# Fitting a nanobody to an RNA ligase

Oily side chains are easy to bury, but charged ones give up their water reluctantly and usually need a polar partner in return. This site on a 2'-5' RNA ligase from Pseudomonadota presents both, with methionines, prolines and a tryptophan lying among acidic residues.

Target sequence: MTAAVAPALKYPRTYHLGLSPGLHSDDKRLPSLDVFTGRRVVVTEKMDGEGTTMTRERTWPRSPDGRGHPSRDWMKAHHARKAHEIPPGWRISGEYLFARHSLAYTRAGGNALPSYFLGFGIWDERNVLLGWDDTLEMFAMLGVVPVPILYDGPFSEELPAQLAARIDPTRQEGYVIRRADRIPYPNGDGDSGRFLRAVAKYVRAGHVATDEHWMRGPVIANELIEGLSCAP

Starting nanobody: EVQLVESGGGLVQPGGSLTLSCAASGFSISKYSMAWYRQAPGKKRELVAGITLSGLTFYDDSVKGRFTISRDNAKNSVYLQMNSLRAEDTAVYYCARRPSALGIGAPPVWGQGTLVTVSS

The predicted pose of the binder on its target:
């Protein structure tokens, strides 16, 4: 099993919670909430940026485009500072937020960023998503800022709606709920019953996926929190 | 006072074995991820092996299959079993307590180090 080094894999597709508004052509819904019942869950803010993975050797966006772009220079520098400390065969998943997509992160808006890369998962060399506590410990060691944590505790059936009511549509896209324990990697092309039933998302009404929009025009940078270290 | 004290270093022939020990005081290792690092002369300190709160272990490629990290929470100690030692393993080995999960970017707490020399 020495060939556990994963190729350039995408972060697996995440199903919508049933209460998530609207249907888009390729959206899928989580069949039930049973996978969360009786479990500790962690809910994090869903950030509006570019899904990005880093390993010891390289970084890549979730949607491969093969093109270098100056907006990604911050990420390359951020990666270079910590690359040697990333365990071999591990993948660090996060959202890259330098370029404004649909939602703006600004000081005036009260949602400025603590870093242009916010981590939300780590896959080990056996392709297992680490449990949340191990993930946070590894982020601390690697100098990776996690996505905002909105809830960490026991699941209740009221929780998805309570959190949806707290989403400010002018400042936030939505949230992601996951079981806090470790999650085995899906077999094959990122489709597995275990992952697909252990992680789900809520996206607010009126949010527009803008992955292609930001690449068409001039890049407008999101803003970091004033006084925070800008070191990648 | 928080302390990490390494021991077990020494001179060993290539192919030999050593066990390093790290005794912690002033805190409980059961609440922290722990790691071993090493530093050869003129080189940067590099991660060798780590062990998380849940007991998940990870290793640098250069030592995988030869070194084993373990912890004993009852003795408040961390160990590094080093087998099939090579000359390139010569370094000062440091035990480290990793920052808490909420301390983004905080440096680890270091021990004083123990020297391992692998030569014929």

All structures and binding changes here are computed predictions, not laboratory measurements. Numbering is sequential along each chain, and each candidate edits the running best nanobody.

## CDR3 and the target's helices

Q: Binder Arg98 rests against target Met141. What is Arg98Lys likely to do to binding?

A: Likely enhance it, and this becomes the running best. Lysine keeps the Met141 contact and adds a salt bridge to target Glu85, which also gains a hydrogen bond from binder Tyr37. These pairings probably outweigh binder Ile104 losing touch with target Ala140.

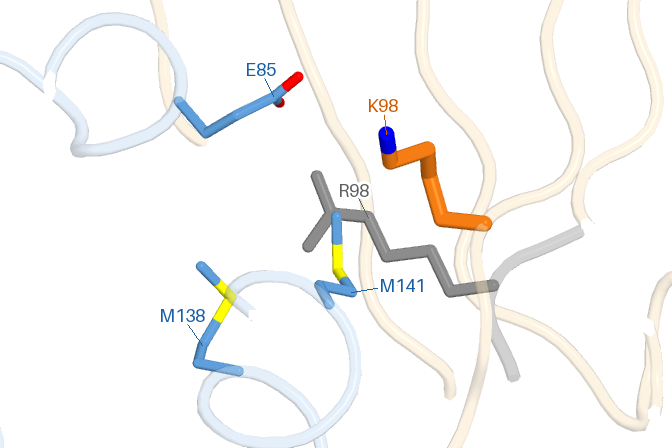
Arg98Lys, with the old side chain gray, the new one orange, and target Glu85, Met138 and Met141 blue. Dashes in these pictures mark polar contacts in a single prediction; some don't hold up in repeat predictions, and the text doesn't count them.

Q: Binder Lys98 pairs with target Glu85, while binder Ala101 touches target Leu136 and Glu137. Does Lys98Asn with Ala101Ser weaken or strengthen the grip?

A: It weakens the predicted grip. Serine preserves alanine's contacts, but the salt bridge and binder Tyr37's bond to Glu85 disappear. That points to the lost charge, though neither edit is tested alone.

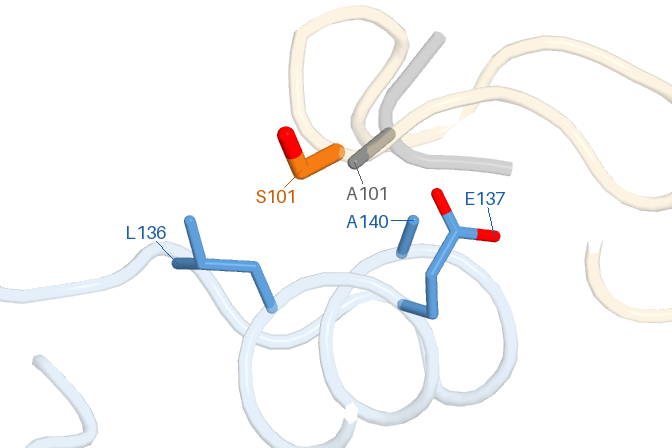
Ala101Ser beside target Leu136, Glu137 and Ala140.

Q: Starting from those same contacts, does binding drop with Lys98Arg and Ala101Gly?

A: Yes, predicted binding drops. Arginine bonds to the backbone of target Met141 instead of pairing with Glu85, and glycine only grazes target Ala140. Either loss could matter.

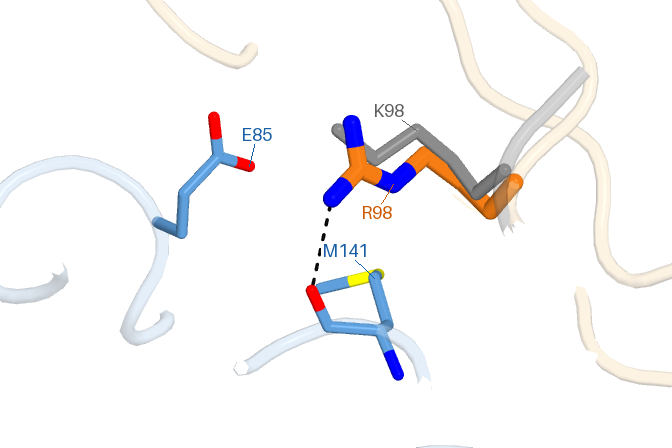
Lys98Arg beside target Glu85 and Met141.

## Around CDR2

Q: Binder Phe58 nestles against target Pro87, Trp90, Met138 and Met141, while binder Tyr32 has no lasting contact. Is Tyr32Leu with Phe58Leu affinity-enhancing, affinity-reducing or neutral?

A: Strongly affinity-reducing, in the prediction. No reliable binding arrangement emerges, so new contacts cannot be read. Leucine may cover the hydrophobic patch less well than a ring, or Tyr32 may support its own loop.

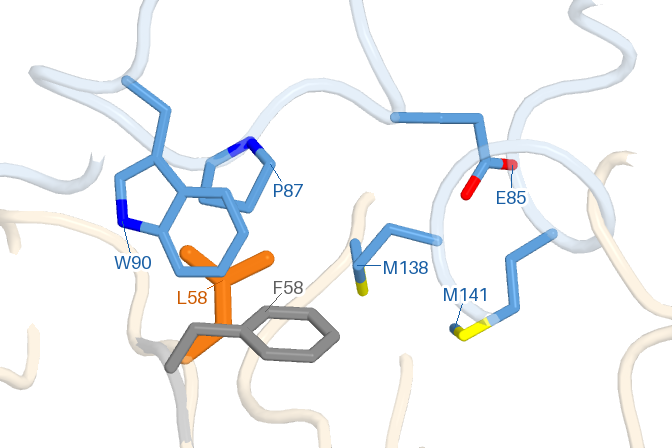
Phe58Leu, laid onto the earlier design's pose, with target Pro87, Trp90, Met138 and Met141.

Q: Next to Phe58 and its patch, binder Tyr59 just brushes target Pro88. Would Phe58Met with Tyr59Gln be a gain or a loss?

A: A large predicted loss, with the nanobody's placement uncertain. Flexible methionine may be a poor substitute for a flat ring, although removing the tyrosine could also contribute.

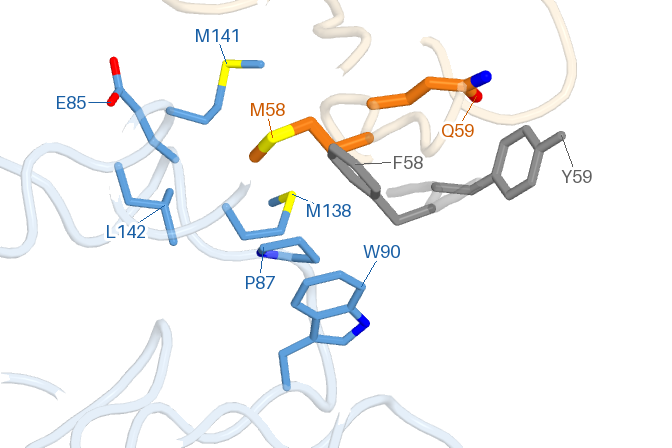
Phe58Met and Tyr59Gln near target Pro87, Trp90, Met138 and Met141.

Q: Binder Thr52 lies against target Glu137. Does Thr52Lys strengthen the hold?

A: No, modelled binding gets much weaker, and no convincing complex forms. Despite the nearby acids, lysine may simply be too long for this spot.

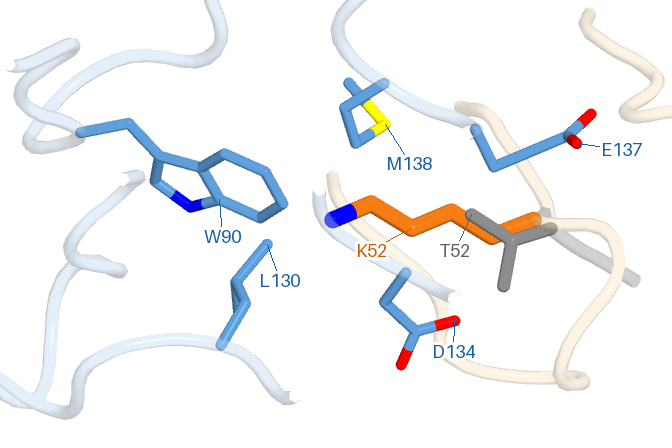
Thr52Lys, laid onto the earlier design's pose, with target Trp90, Asp134, Glu137 and Met138.

Q: Binder Ser54 hydrogen-bonds to target Asp134, and binder Ser100 skims target Glu137 and Ala140. What are Ser54Glu and Ser100Thr together likely to do to binding?

A: Likely diminish it greatly. The docking is unresolved, but swapping a hydrogen-bond donor for a negative charge beside Asp134 plausibly causes repulsion. The threonine's share is unknown.

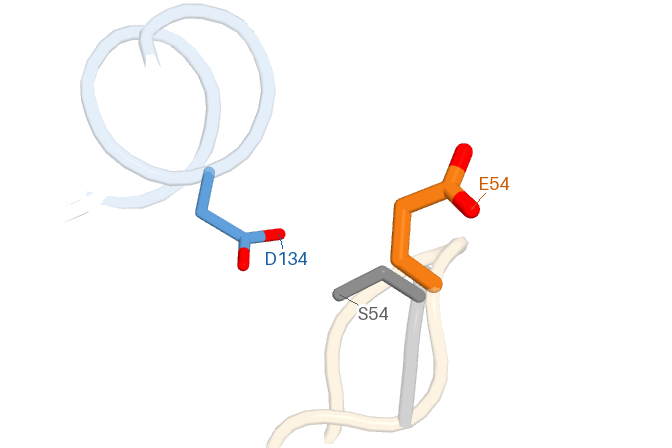
Ser54Glu beside target Asp134.

Q: Binder Leu53 leans on target Glu137, while binder Ile104 now has no steady partner. Does Leu53Thr with Ile104Pro loosen or tighten the grip?

A: It tightens the predicted grip, and both edits join the running best. Thr53 hydrogen-bonds to Glu137 through both side chain and backbone. A hydroxyl may suit that acid better than leucine does, but proline, also without a steady partner, could help by stiffening CDR3.

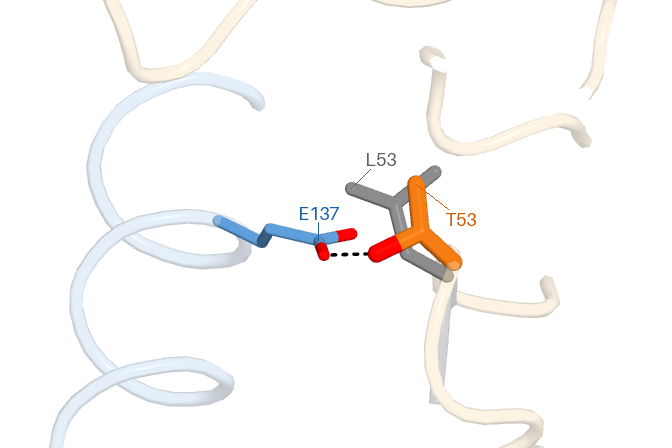
Leu53Thr beside target Glu137.

Q: Binder Leu56 touches target Leu130 and Asp134, and binder Phe58 still covers its hydrophobic patch. Does binding drop with Leu56Val and Phe58Val?

A: Yes, computed binding drops sharply, leaving no trustworthy pose. The valines are probably too short to fill the same space, though their effects cannot be separated.

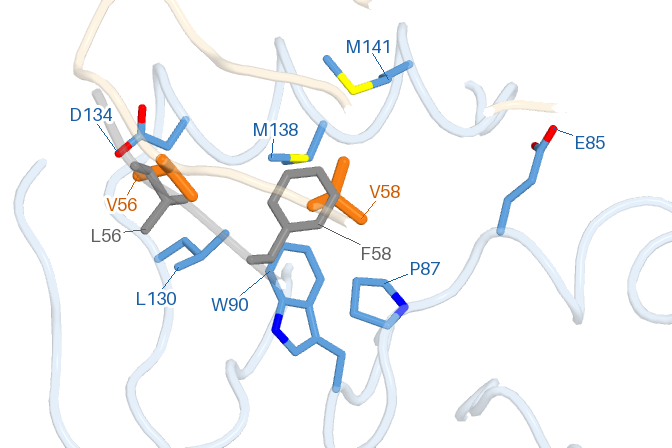
Leu56Val and Phe58Val near target Trp90, Leu130, Asp134 and Met138.

## Facing target Glu85 and Asp134

Q: Binder Lys98 contacts target Glu85 and Met141. Should Lys98Asp be classed as enhancing, reducing or neutral for affinity?

A: Reducing, by a wide predicted margin. Aspartate still touches Met141, but the salt bridge goes, as do binder Tyr37's contacts with Glu85. Like charges probably repel where opposite ones attract in the running best.

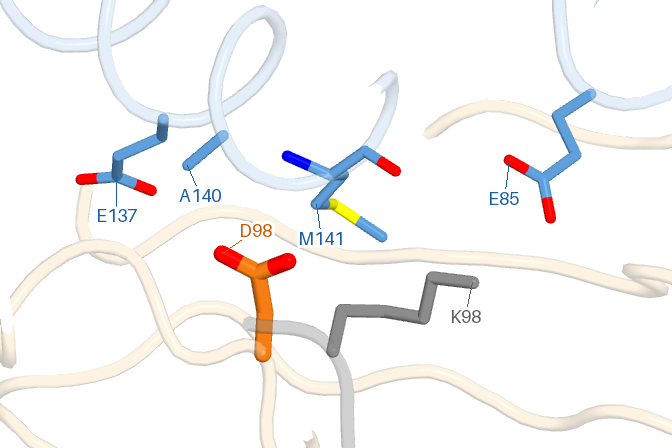
Lys98Asp near target Glu85, Glu137, Ala140 and Met141.

Q: Binder Ser54 and Leu56 both meet target Asp134, with the leucine also reaching target Leu130. Would Ser54His with Leu56Trp be a gain or a loss?

A: A heavy loss is predicted, with no dependable placement. Two larger rings may crowd this stretch, and the serine's hydrogen bond may be missed.

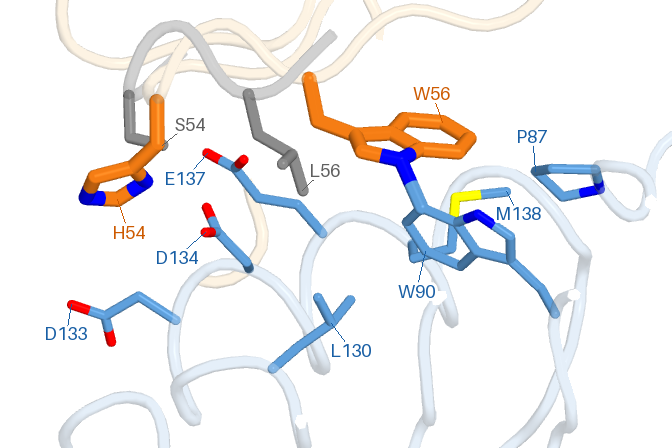
Ser54His and Leu56Trp near target Trp90, Leu130, Asp134 and Glu137.

Q: Does Leu56Asp alone, replacing the leucine that touches target Leu130 and Asp134, strengthen the hold?

A: No, expected binding is far weaker, and the pose is in doubt. The edit likely trades hydrophobic contact for repulsion from Asp134.

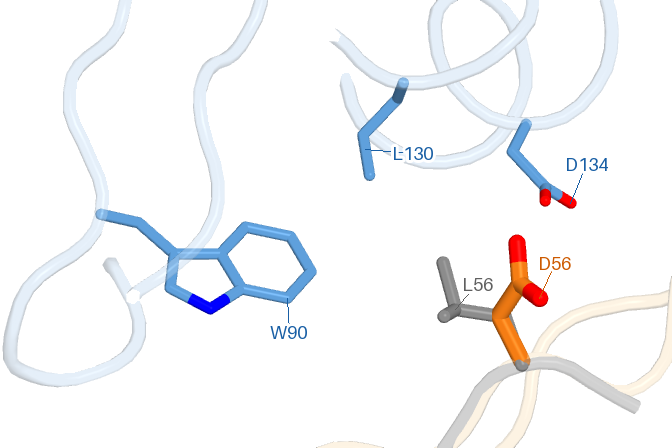
Leu56Asp, laid onto the earlier design's pose, with target Trp90, Leu130 and Asp134.

## CDR1 and target Glu137

Q: Binder Ser33 hydrogen-bonds to target Glu137. What is Ser33Asp likely to do to binding?

A: Likely diminish it severely. No clear complex emerges, plausibly because charged aspartate cannot donate that hydrogen bond and repels the glutamate.

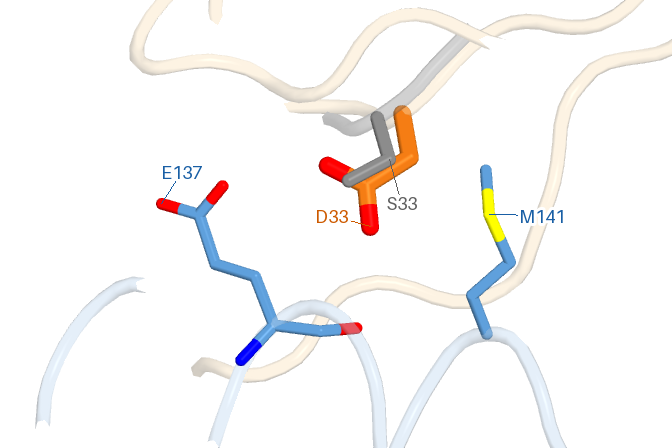
Ser33Asp beside target Glu137 and Met141.

Q: With that same bond to target Glu137 at stake, does Ser33Asn weaken or strengthen the grip?

A: It strengthens the modelled grip and is carried forward. Asparagine bonds to Glu137's side chain and backbone and touches target Met141. Binder Ala101 gains a backbone hydrogen bond with Glu137, while binder Thr53 loses its contacts there. Asparagine and aspartate are similar in size, so a neutral hydrogen-bond donor is the likely advantage.

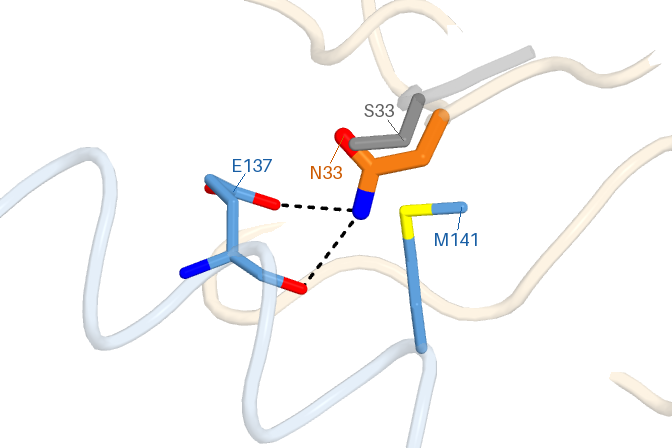
Ser33Asn beside target Glu137 and Met141.

## The whole interface

The overall best combines Ser33Asn, Leu53Thr, Arg98Lys and Ile104Pro, and is predicted to bind far better than the start.

Final sequence: EVQLVESGGGLVQPGGSLTLSCAASGFSISKYNMAWYRQAPGKKRELVAGITTSGLTFYDDSVKGRFTISRDNAKNSVYLQMNSLRAEDTAVYYCARKPSALGPGAPPVWGQGTLVTVSS

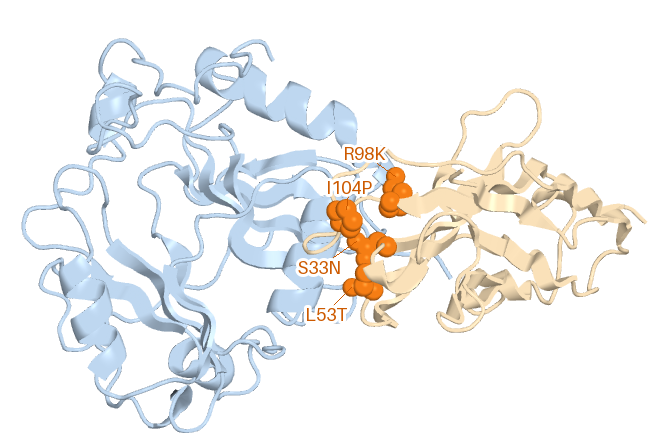
The final complex, with the target pale blue, the binder pale orange and the changed side chains as orange spheres.

The predictions favor a suitable partner for each of three target acids: binder Lys98 and Tyr37 for Glu85, binder Asn33 for Glu137, and a small donor such as binder Ser54 for Asp134. Binder Asp60 and Lys64 add salt bridges to target Arg56 and Glu125, though no candidate tests them.

For the hydrophobic surface, they favor keeping the binder's aromatic Phe58 and medium-sized Leu56, with compact Thr52 and Ala101 against the neighboring helix. The evidence for positions 54, 58 and 101 comes only from paired edits, as does the benefit of Thr53 and Pro104.

They disfavor acidic side chains at binder positions 33, 54, 56 and 98, removal of the ring at 58, and added bulk at 52, 54 or 56. Even on this acidic site, a positive charge appears to help only where it has room and can reach a partner.